Substitutions in a nanobody against an HPt domain-containing protein

The target is an HPt domain-containing protein from Flavobacteriaceae: METPNLNYIKELSGGDLAFEQNILDVLKKEFPEEYSLFNKNFEKQDYNELANNVHKIKHKISILGFKKGLTLASKFEKDLKKGDTKLYKDFINILNKIHVYLVV

The starting nanobody, numbered sequentially along the chain, is: QWQLVESGGGLVQAGGSLRLSCTASGFTVSRVVMGWYRQTAGNEREWVAFILIEGFTIYADSVKGRFTISRDNAKNTVYLQMNSLKPEDTAVYYCAARRPGRRDMSWGQGTPVTVSS

Predicted structure:
């Protein structure tokens, strides 16, 4: 079971705590907006925009230490370009884990 | 060994656009954290934008929606596209790179940008 963590962010930062905090602050600000937009695009069945939305979110999934979750997000993005939403629940589970982790 | 050379700065009217370039030598831009900082006289350098190794980009609030960082791996170059420029964007812009596992940044010489009202 994958859980969000800061290990990758700490590696990129090389001990620069200000840089690490800047990345975390951006994640905390942007993720709720992207999650909200994802829900709106899903409800509107705007699959082209939804795939673009997932593309942005999957970078945050990767940065927060998900490997299998990144693979799932990439497949979901590809499926959405064909109008296939079979991975929706699995993707939402990842988003919920990130949401809980980033709650400010 | 690591060198960063910025270009593309200049004078532009408010509302205008500029594209800054940063060509790297001694390392591959896609293998490090690349970014842009800016500095006004008497102040510390402030963060503008970063592009992480996997391509994730982050922006300071003051430039989000107006500036875009990108990279061209074939040219070993990082760009900062600056649109809707404001007089408060006037600064010397520095390209920066962070070595994996290192705290220190490698810096370019800076390229001045002046936005007139």
């Amino acid at each position: 079971m994958e859980t969000p963590n800061l290990n990758y962010i700490k590696e990129l930062s090389g001990g620069d705590l200000a840089f690490e905090q800047n990345i975390l602050d951006v994640l905390k600000k942007e993720f709720p907006e992207e999650y909200s937009l994802f829900n709106k695009n899903f409800e509107k069945q705007d699959y082209n925009e939804l795939a673009n939305n997932v593309h942005k979110i999957k970078h945050k999934i990767s940065i927060l230490g998900f490997k299998k979750g990144l693979t799932l997000a990439s497949k979901f993005e590809k499926d959405l370009k064909k109008g296939d939403t079979k991975l929706y629940k699995d993707f939402i589970n990842i988003l919920n884990k990130i949401h809980v982790y980033l709650v400010v | 060994q690591w060198q960063l050379v910025e270009s593309g700065g200049g004078l532009v009217q408010a509302g205008g656009s500029l594209r800054l370039s940063c060509t790297a030598s001694g390392f591959t831009v896609s293998r490090v954290v690349m970014g842009w900082y800016r500095q006004t006289a008497g102040n510390e350098r402030e963060w503008v934008a970063f592009i992480l190794i996997e391509g994730f980009t982050i922006y300071a609030d003051s430039v989000k929606g107006r500036f875009t960082i990108s990279r061209d791996n074939a040219k070993n170059t990082v760009y900062l596209q600056m649109n809707s420029l404001k007089p408060e964007d006037t600064a010397v812009y520095y390209c920066a790179a962070r070595r994996p596992g290192r705290r220190d940044m490698s810096w370019g010489q800076g390229t001045p940008v002046t936005v007139s009202s």

All structures and binding effects described here are predicted by computation, not measured at the bench.

Variant 1. Does binding rise after the nanobody substitutions L52→F/P100→R?

Prediction: Yes, it rises. In CDR2, F52 keeps the leucine's contact with target L12 and trades target I63 for I23. In CDR3, where proline had no steady partner, R100 forms a salt bridge with target E11. The larger hydrophobic side chain and the new charge pair may both help. This becomes the working design.

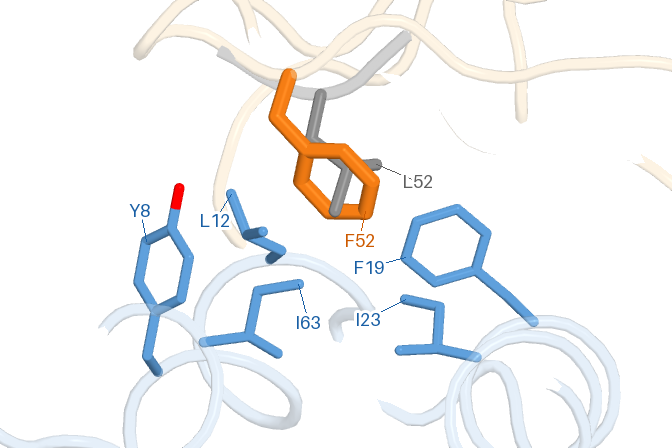
L52→F, with the old side chain in gray, the new one in orange, and target Y8, L12, F19, I23 and I63 in blue. In every panel, a dashed line is a polar contact in that particular model; some don't hold up in repeat predictions, and the text doesn't count them.

Variant 2. Is F50→W/F52→Q worth synthesizing for tighter binding?

Prediction: No, it probably binds far worse. In the working design, F50 rests against target F19, and F52 against target L12 and I23. The variant cannot be placed reliably, so its contacts are unknown, though a polar glutamine would seem ill suited to that hydrophobic patch. Neither substitution is kept.

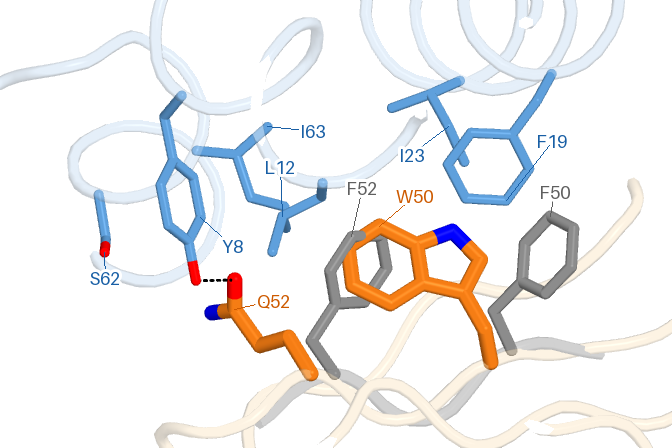
F50→W/F52→Q with target Y8, L12, F19, I23, S62 and I63.

Variant 3. Could you say whether F52→Y/R102→Y is favourable for binding?

Prediction: No, strongly unfavourable. Binder Y52 still meets target L12 and I23 and adds F19, while position 102 only grazes the target loop around S13 with either side chain. Burying the hydroxyl of Y52 or losing the charge of R102 could be costly, but the contacts do not explain so large a drop. The working design stands.

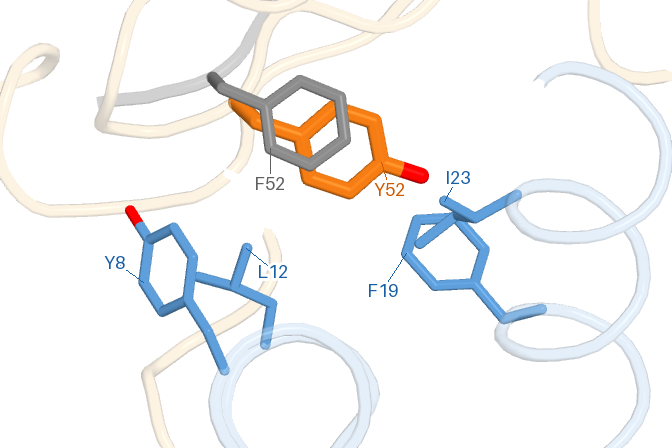
F52→Y among target Y8, L12, F19 and I23.

Variant 4. Does binding rise after I53→P/R103→K?

Prediction: No, it stays about flat. P53 touches target L12, where isoleucine had no lasting contact, and K103 adds target G15 to the arginine's contact with D16. Gains may be offset by losses elsewhere, including the contact of binder V33 with target F19. The pair is not carried forward.

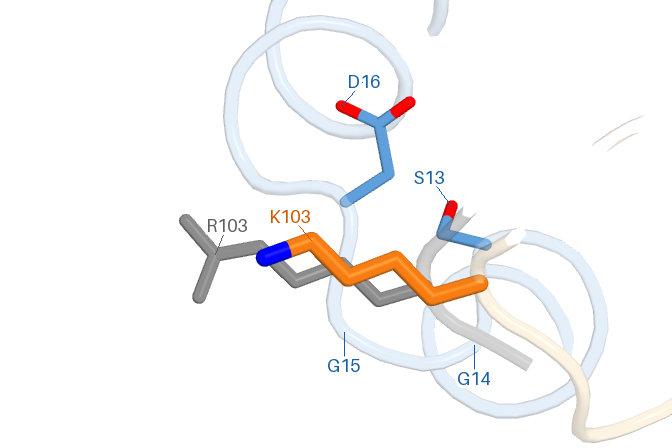
R103→K beside target S13, G14, G15 and D16.

Variant 5. If the goal is tighter binding, is F50→W/R103→S worth making?

Prediction: Probably not; binding looks unchanged. W50 lies against target F19 as phenylalanine did, and S103 still reaches target D16. Position 50 appears to accept a larger aromatic ring, which points to F52→Q as the likelier problem in variant 2. The working design stays as it is.

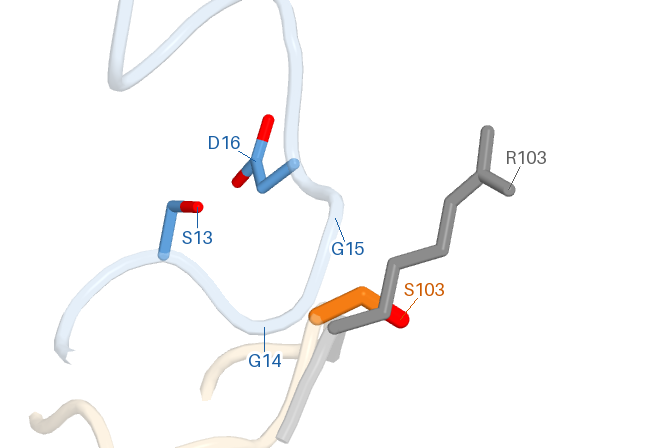
R103→S next to the target loop from S13 to D16.

Variant 6. Is Y59→W/R98→K a favourable change for binding?

Prediction: Yes, favourable. K98 preserves the arginine's salt bridge with target D16 and its hydrogen bond to the backbone of target S13, but no longer touches L12. Binder G101 gains a backbone hydrogen bond with target L12, perhaps because the slimmer lysine lets CDR3 settle closer. Either ring at position 59 only brushes target V26. Both substitutions enter the working design.

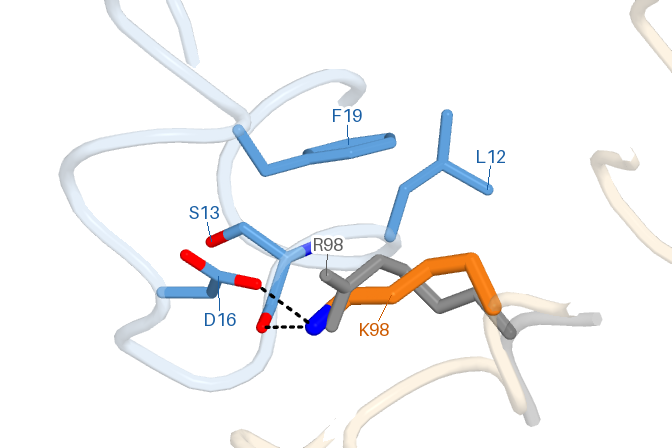
R98→K with target L12, S13, D16 and F19.

Variant 7. Can you determine whether binding rises after F56→H/K98→V?

Prediction: It falls sharply, and no dependable bound structure emerges. Valine cannot reproduce the bonds from K98 to target S13 and D16, and histidine is more polar than F56, which leans on target H59 and I63. Either loss could matter, and both substitutions are dropped.

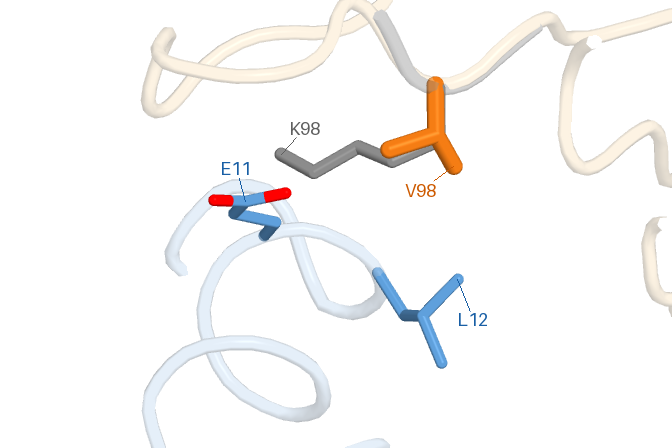
K98→V near target E11 and L12, with the previous binder overlaid on the new pose.

Variant 8. Is R100→Y/R103→K worth synthesizing for tighter binding?

Prediction: Probably not; binding looks much the same. Y100 replaces the salt bridge to target E11 with a hydrogen bond and still lies along E11 and L12. K103 keeps target G15 and adds D16. A large side chain that donates a hydrogen bond may be able to stand in for R100. The working design is unchanged.

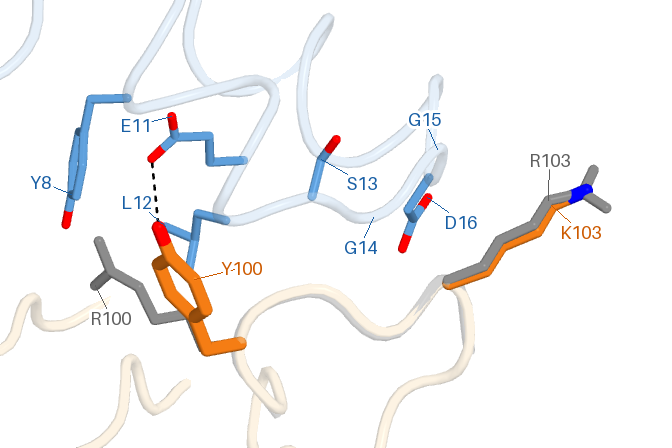
R100→Y/R103→K with target Y8 and the stretch from E11 to D16.

Variant 9. Would F50→D/W59→S be favourable for binding?

Prediction: No, unfavourable. F50 sits against target F19 and I23, whereas D50 scarcely reaches F19. Position 59 stays at the fringe of target V26. Putting a short, charged side chain beside a hydrophobic surface is the likelier cause, though the pair does not isolate it. Neither is kept.

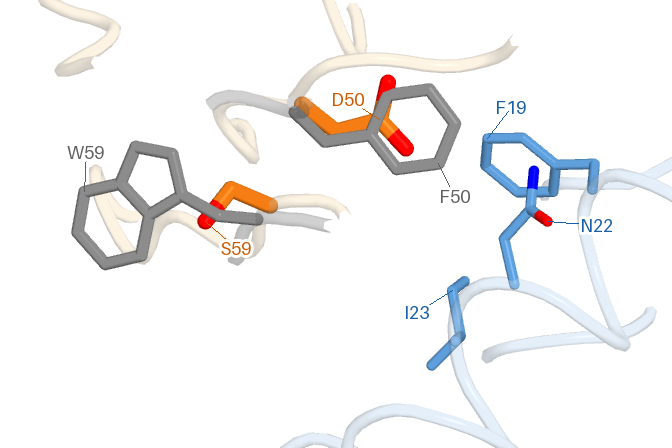
F50→D/W59→S with target F19, N22 and I23.

Variant 10. Does binding rise after F50→P/R99→E?

Prediction: No, it falls steeply, and the nanobody's position on the target becomes uncertain. Proline removes the ring that met target F19 and I23 and may distort the binder's strand. R99 only skimmed target L12, but glutamate there would make CDR3 less complementary to the acidic target residues E11 and D16. The working design stands.

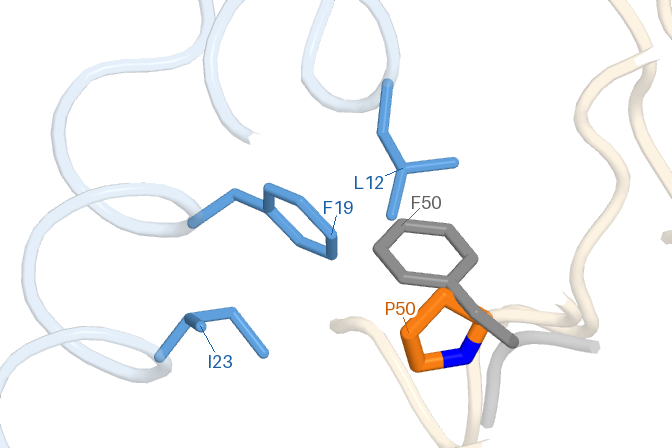
F50→P near target L12, F19 and I23, with the previous binder superimposed on the new pose.

Variant 11. For tighter binding, is I58→L/R103→G worth making?

Prediction: Probably not; binding looks about equal. L58 keeps target I23 and exchanges V26 for I63, so its partners remain hydrophobic. G103 gives up the contact with target G15, and binder D61 loses its salt bridge to target K29. These losses seem tolerable, but the variant is not adopted.

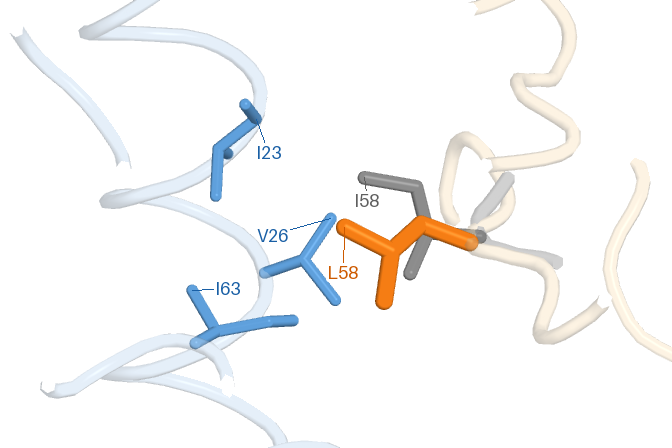
I58→L among target I23, V26 and I63.

Variant 12. Could you say whether R100→G/R103→N is favourable for binding?

Prediction: No, strongly unfavourable. The modelled complex is too uncertain to read new contacts from. Glycine removes the side chain that paired with target E11 and covered L12, and may loosen CDR3. Since position 103 has accepted serine and glycine, R100→G is the stronger suspect. Both arginines stay for now.

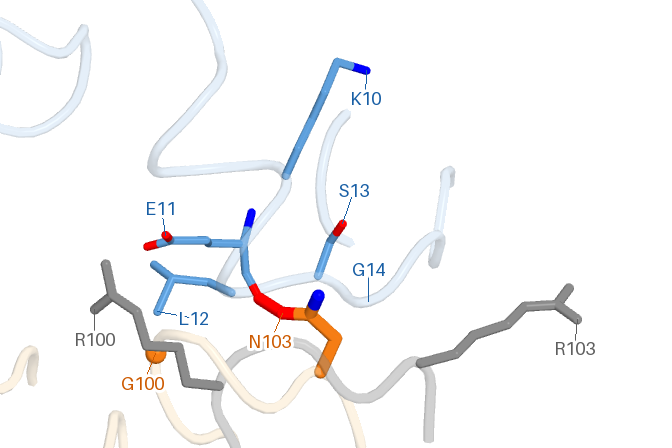
R100→G/R103→N by target K10 to G14, with the previous binder overlaid on the new pose.

Variant 13. Does binding rise after F50→S/R103→S?

Prediction: No, it falls a long way. S50 loses the hold that phenylalanine had on target F19 and I23. S103 swaps contact with target G15 for a backbone hydrogen bond to G14. Because S103 was tolerated in variant 5, the missing ring is the more plausible cause. The pair is set aside.

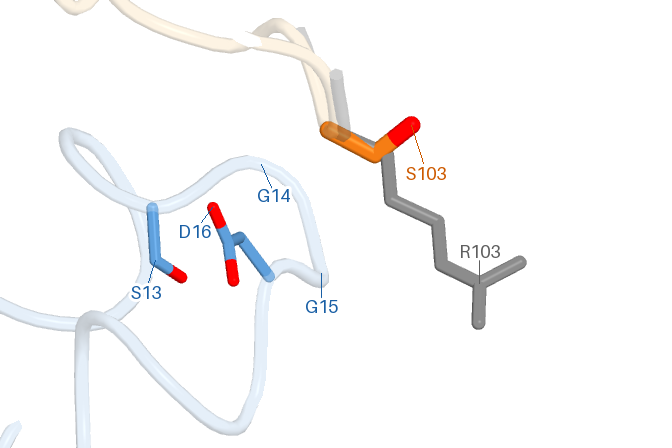
R103→S alongside target S13, G14, G15 and D16.

Variant 14. Is W59→Y/R103→K worth synthesizing for tighter binding?

Prediction: Yes, likely worth it, as binding is expected to improve. K103 touches target D16 as well as G15, and binder K64 gains close contact with target E30. The restored Y59, like tryptophan, hardly meets target V26. R103→K brought no predicted gain with other partners in variants 4 and 8, so it cannot take sole credit. Both substitutions join the working design.

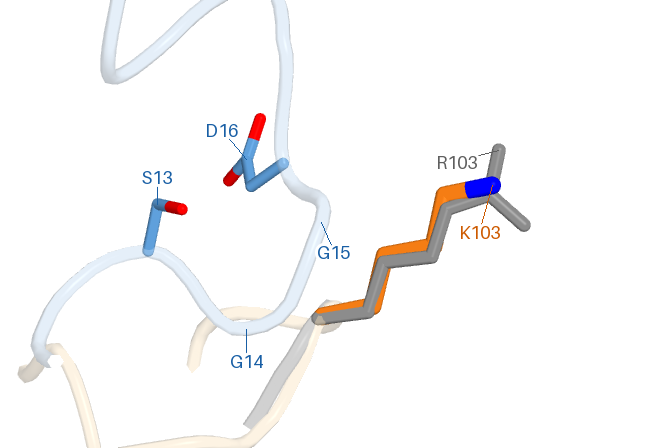
R103→K against the target loop from S13 to D16.

Variant 15. Is K98→R/M105→P a favourable change for binding?

Prediction: No, unfavourable. R98 keeps the salt bridge with target D16 but loses the hydrogen bond to S13, and P105 lacks the methionine's contact with target F19. Binder G101 also loses its backbone bond to target L12, and binder F50 parts from target I23, suggesting a shift in how the nanobody sits. Neither substitution is kept.

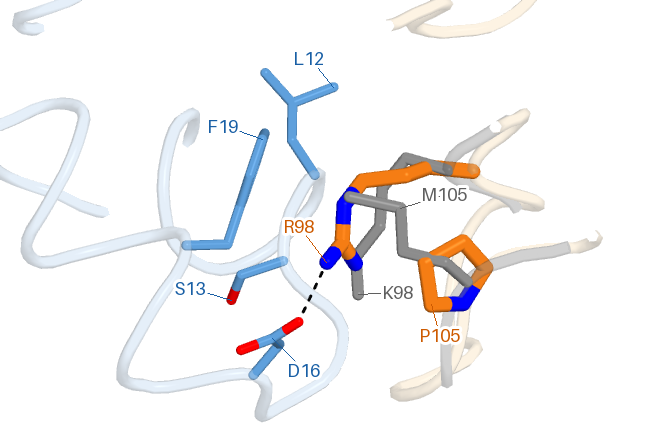
K98→R/M105→P with target L12, S13, D16 and F19.

Variant 16. Does binding rise after R100→N/M105→H?

Prediction: No, it drops greatly. The short, neutral N100 loses the salt bridge to target E11 and the contact with L12. H105 forms a hydrogen bond to target D16 instead of resting on F19, and binder F50 and G101 suffer the same losses as in variant 15. The new polar bond apparently cannot compensate. The working design stands.

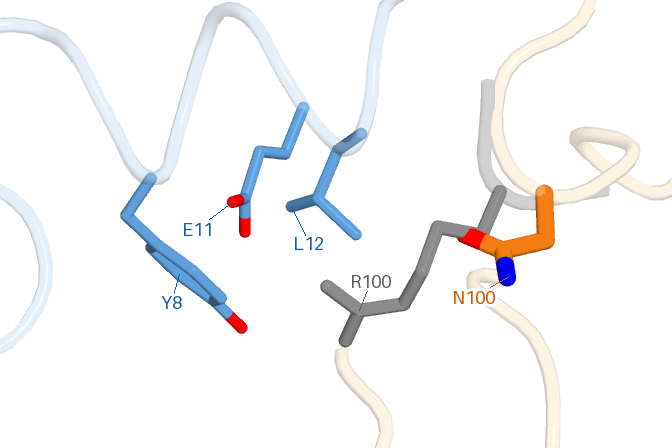
R100→N near target Y8, E11 and L12.

Variant 17. If the goal is tighter binding, is K98→W/K103→Y worth making?

Prediction: No, it probably binds far worse, and no trustworthy arrangement of the complex is found. Both lysines lay by target D16, with K98 also bonding to the backbone of target S13. Bulky, neutral rings remove that charge complementarity and may crowd the target loop. The lysines are retained.

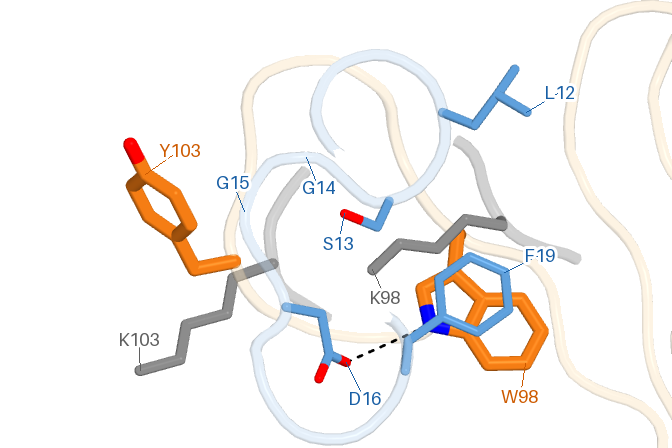
K98→W/K103→Y with target L12 to D16 and F19.

Variant 18. Would K98→R/M105→S be favourable for binding?

Prediction: No, strongly unfavourable. R98 holds the lysine's bonds to target S13 and D16, but S105 leaves target F19, and the F50 and G101 losses recur in the binder. Only position 105 differs from variant 15, so serine appears less suitable there than proline, although the contacts do not show why. The working design is unchanged.

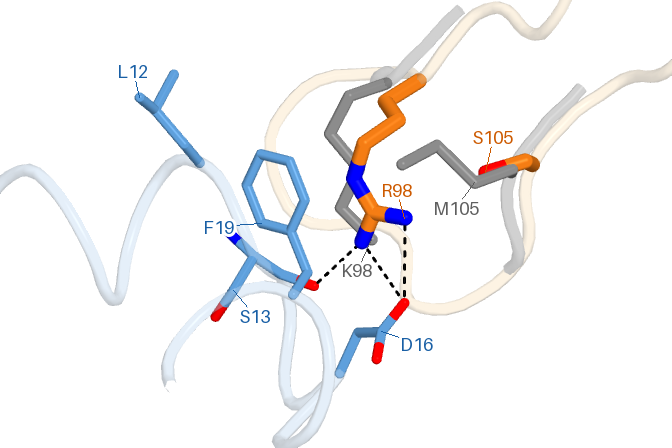
K98→R/M105→S beside target L12, S13, D16 and F19.

Variant 19. Does binding rise after F50→I/F56→S?

Prediction: No, it falls sharply. I50 loses target I23 and only grazes F19, while S56 keeps target H59 but loses I63. Binder F52 picks up target I63, but the hydrogen bond from binder E54 to target Y8 disappears. Removing both rings probably leaves the hydrophobic surface poorly covered. Neither substitution is kept.

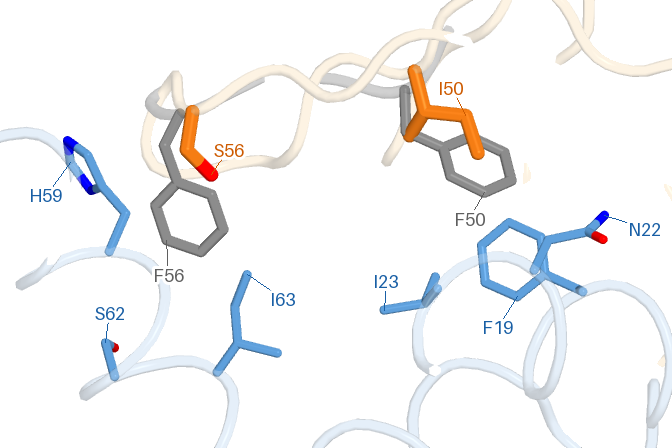
F50→I/F56→S with target F19, N22, I23, H59, S62 and I63.

The best design overall is variant 14, which differs from the start by L52→F/R98→K/P100→R/R103→K. It is predicted to bind far better than the starting nanobody, and its interface is modelled with confidence.

Its sequence is: QWQLVESGGGLVQAGGSLRLSCTASGFTVSRVVMGWYRQTAGNEREWVAFIFIEGFTIYADSVKGRFTISRDNAKNTVYLQMNSLKPEDTAVYYCAAKRRGRKDMSWGQGTPVTVSS

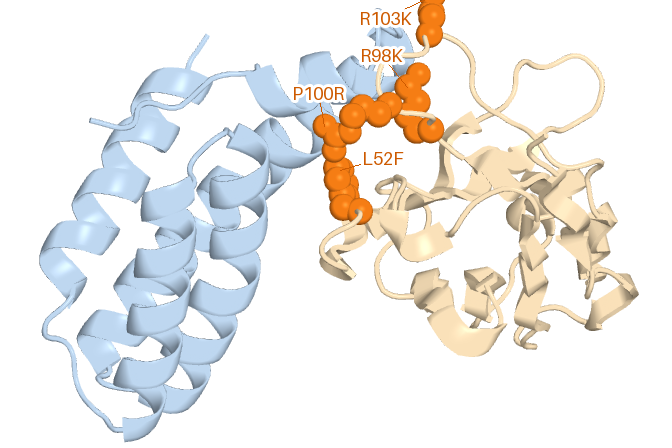
The final complex, with the target in pale blue, the binder in pale orange, and side chains that differ from the start as orange spheres.

The predictions favour a binder that covers the target's hydrophobic helical surface with aromatic side chains from CDR2: F50 on target F19 and I23, F52 on target Y8, L12 and I23, and F56 on target H59 and I63. Binder V33, W47, I58 and M105 extend that cover, and tryptophan at 50 and leucine at 58 appear acceptable. Around the edge, binder E54 bonds to target Y8, while framework D61 and K64 pair with target K29 and E30.

In CDR3, the predictions favour long, positive side chains facing the target's acidic residues. Lysine at 98 engages target D16 and the S13 backbone, and arginine at 100 pairs with target E11, with tyrosine a possible alternative. The backbone of binder G101 bonds to target E11 and L12. Position 103 is more forgiving, with lysine in the best design.

The predictions argue against non-aromatic residues at 50, polar groups at 52 and 56, uncharged residues at 98, short side chains at 100, and giving up methionine at 105. Because the substitutions came in pairs, these preferences for single positions remain inferences.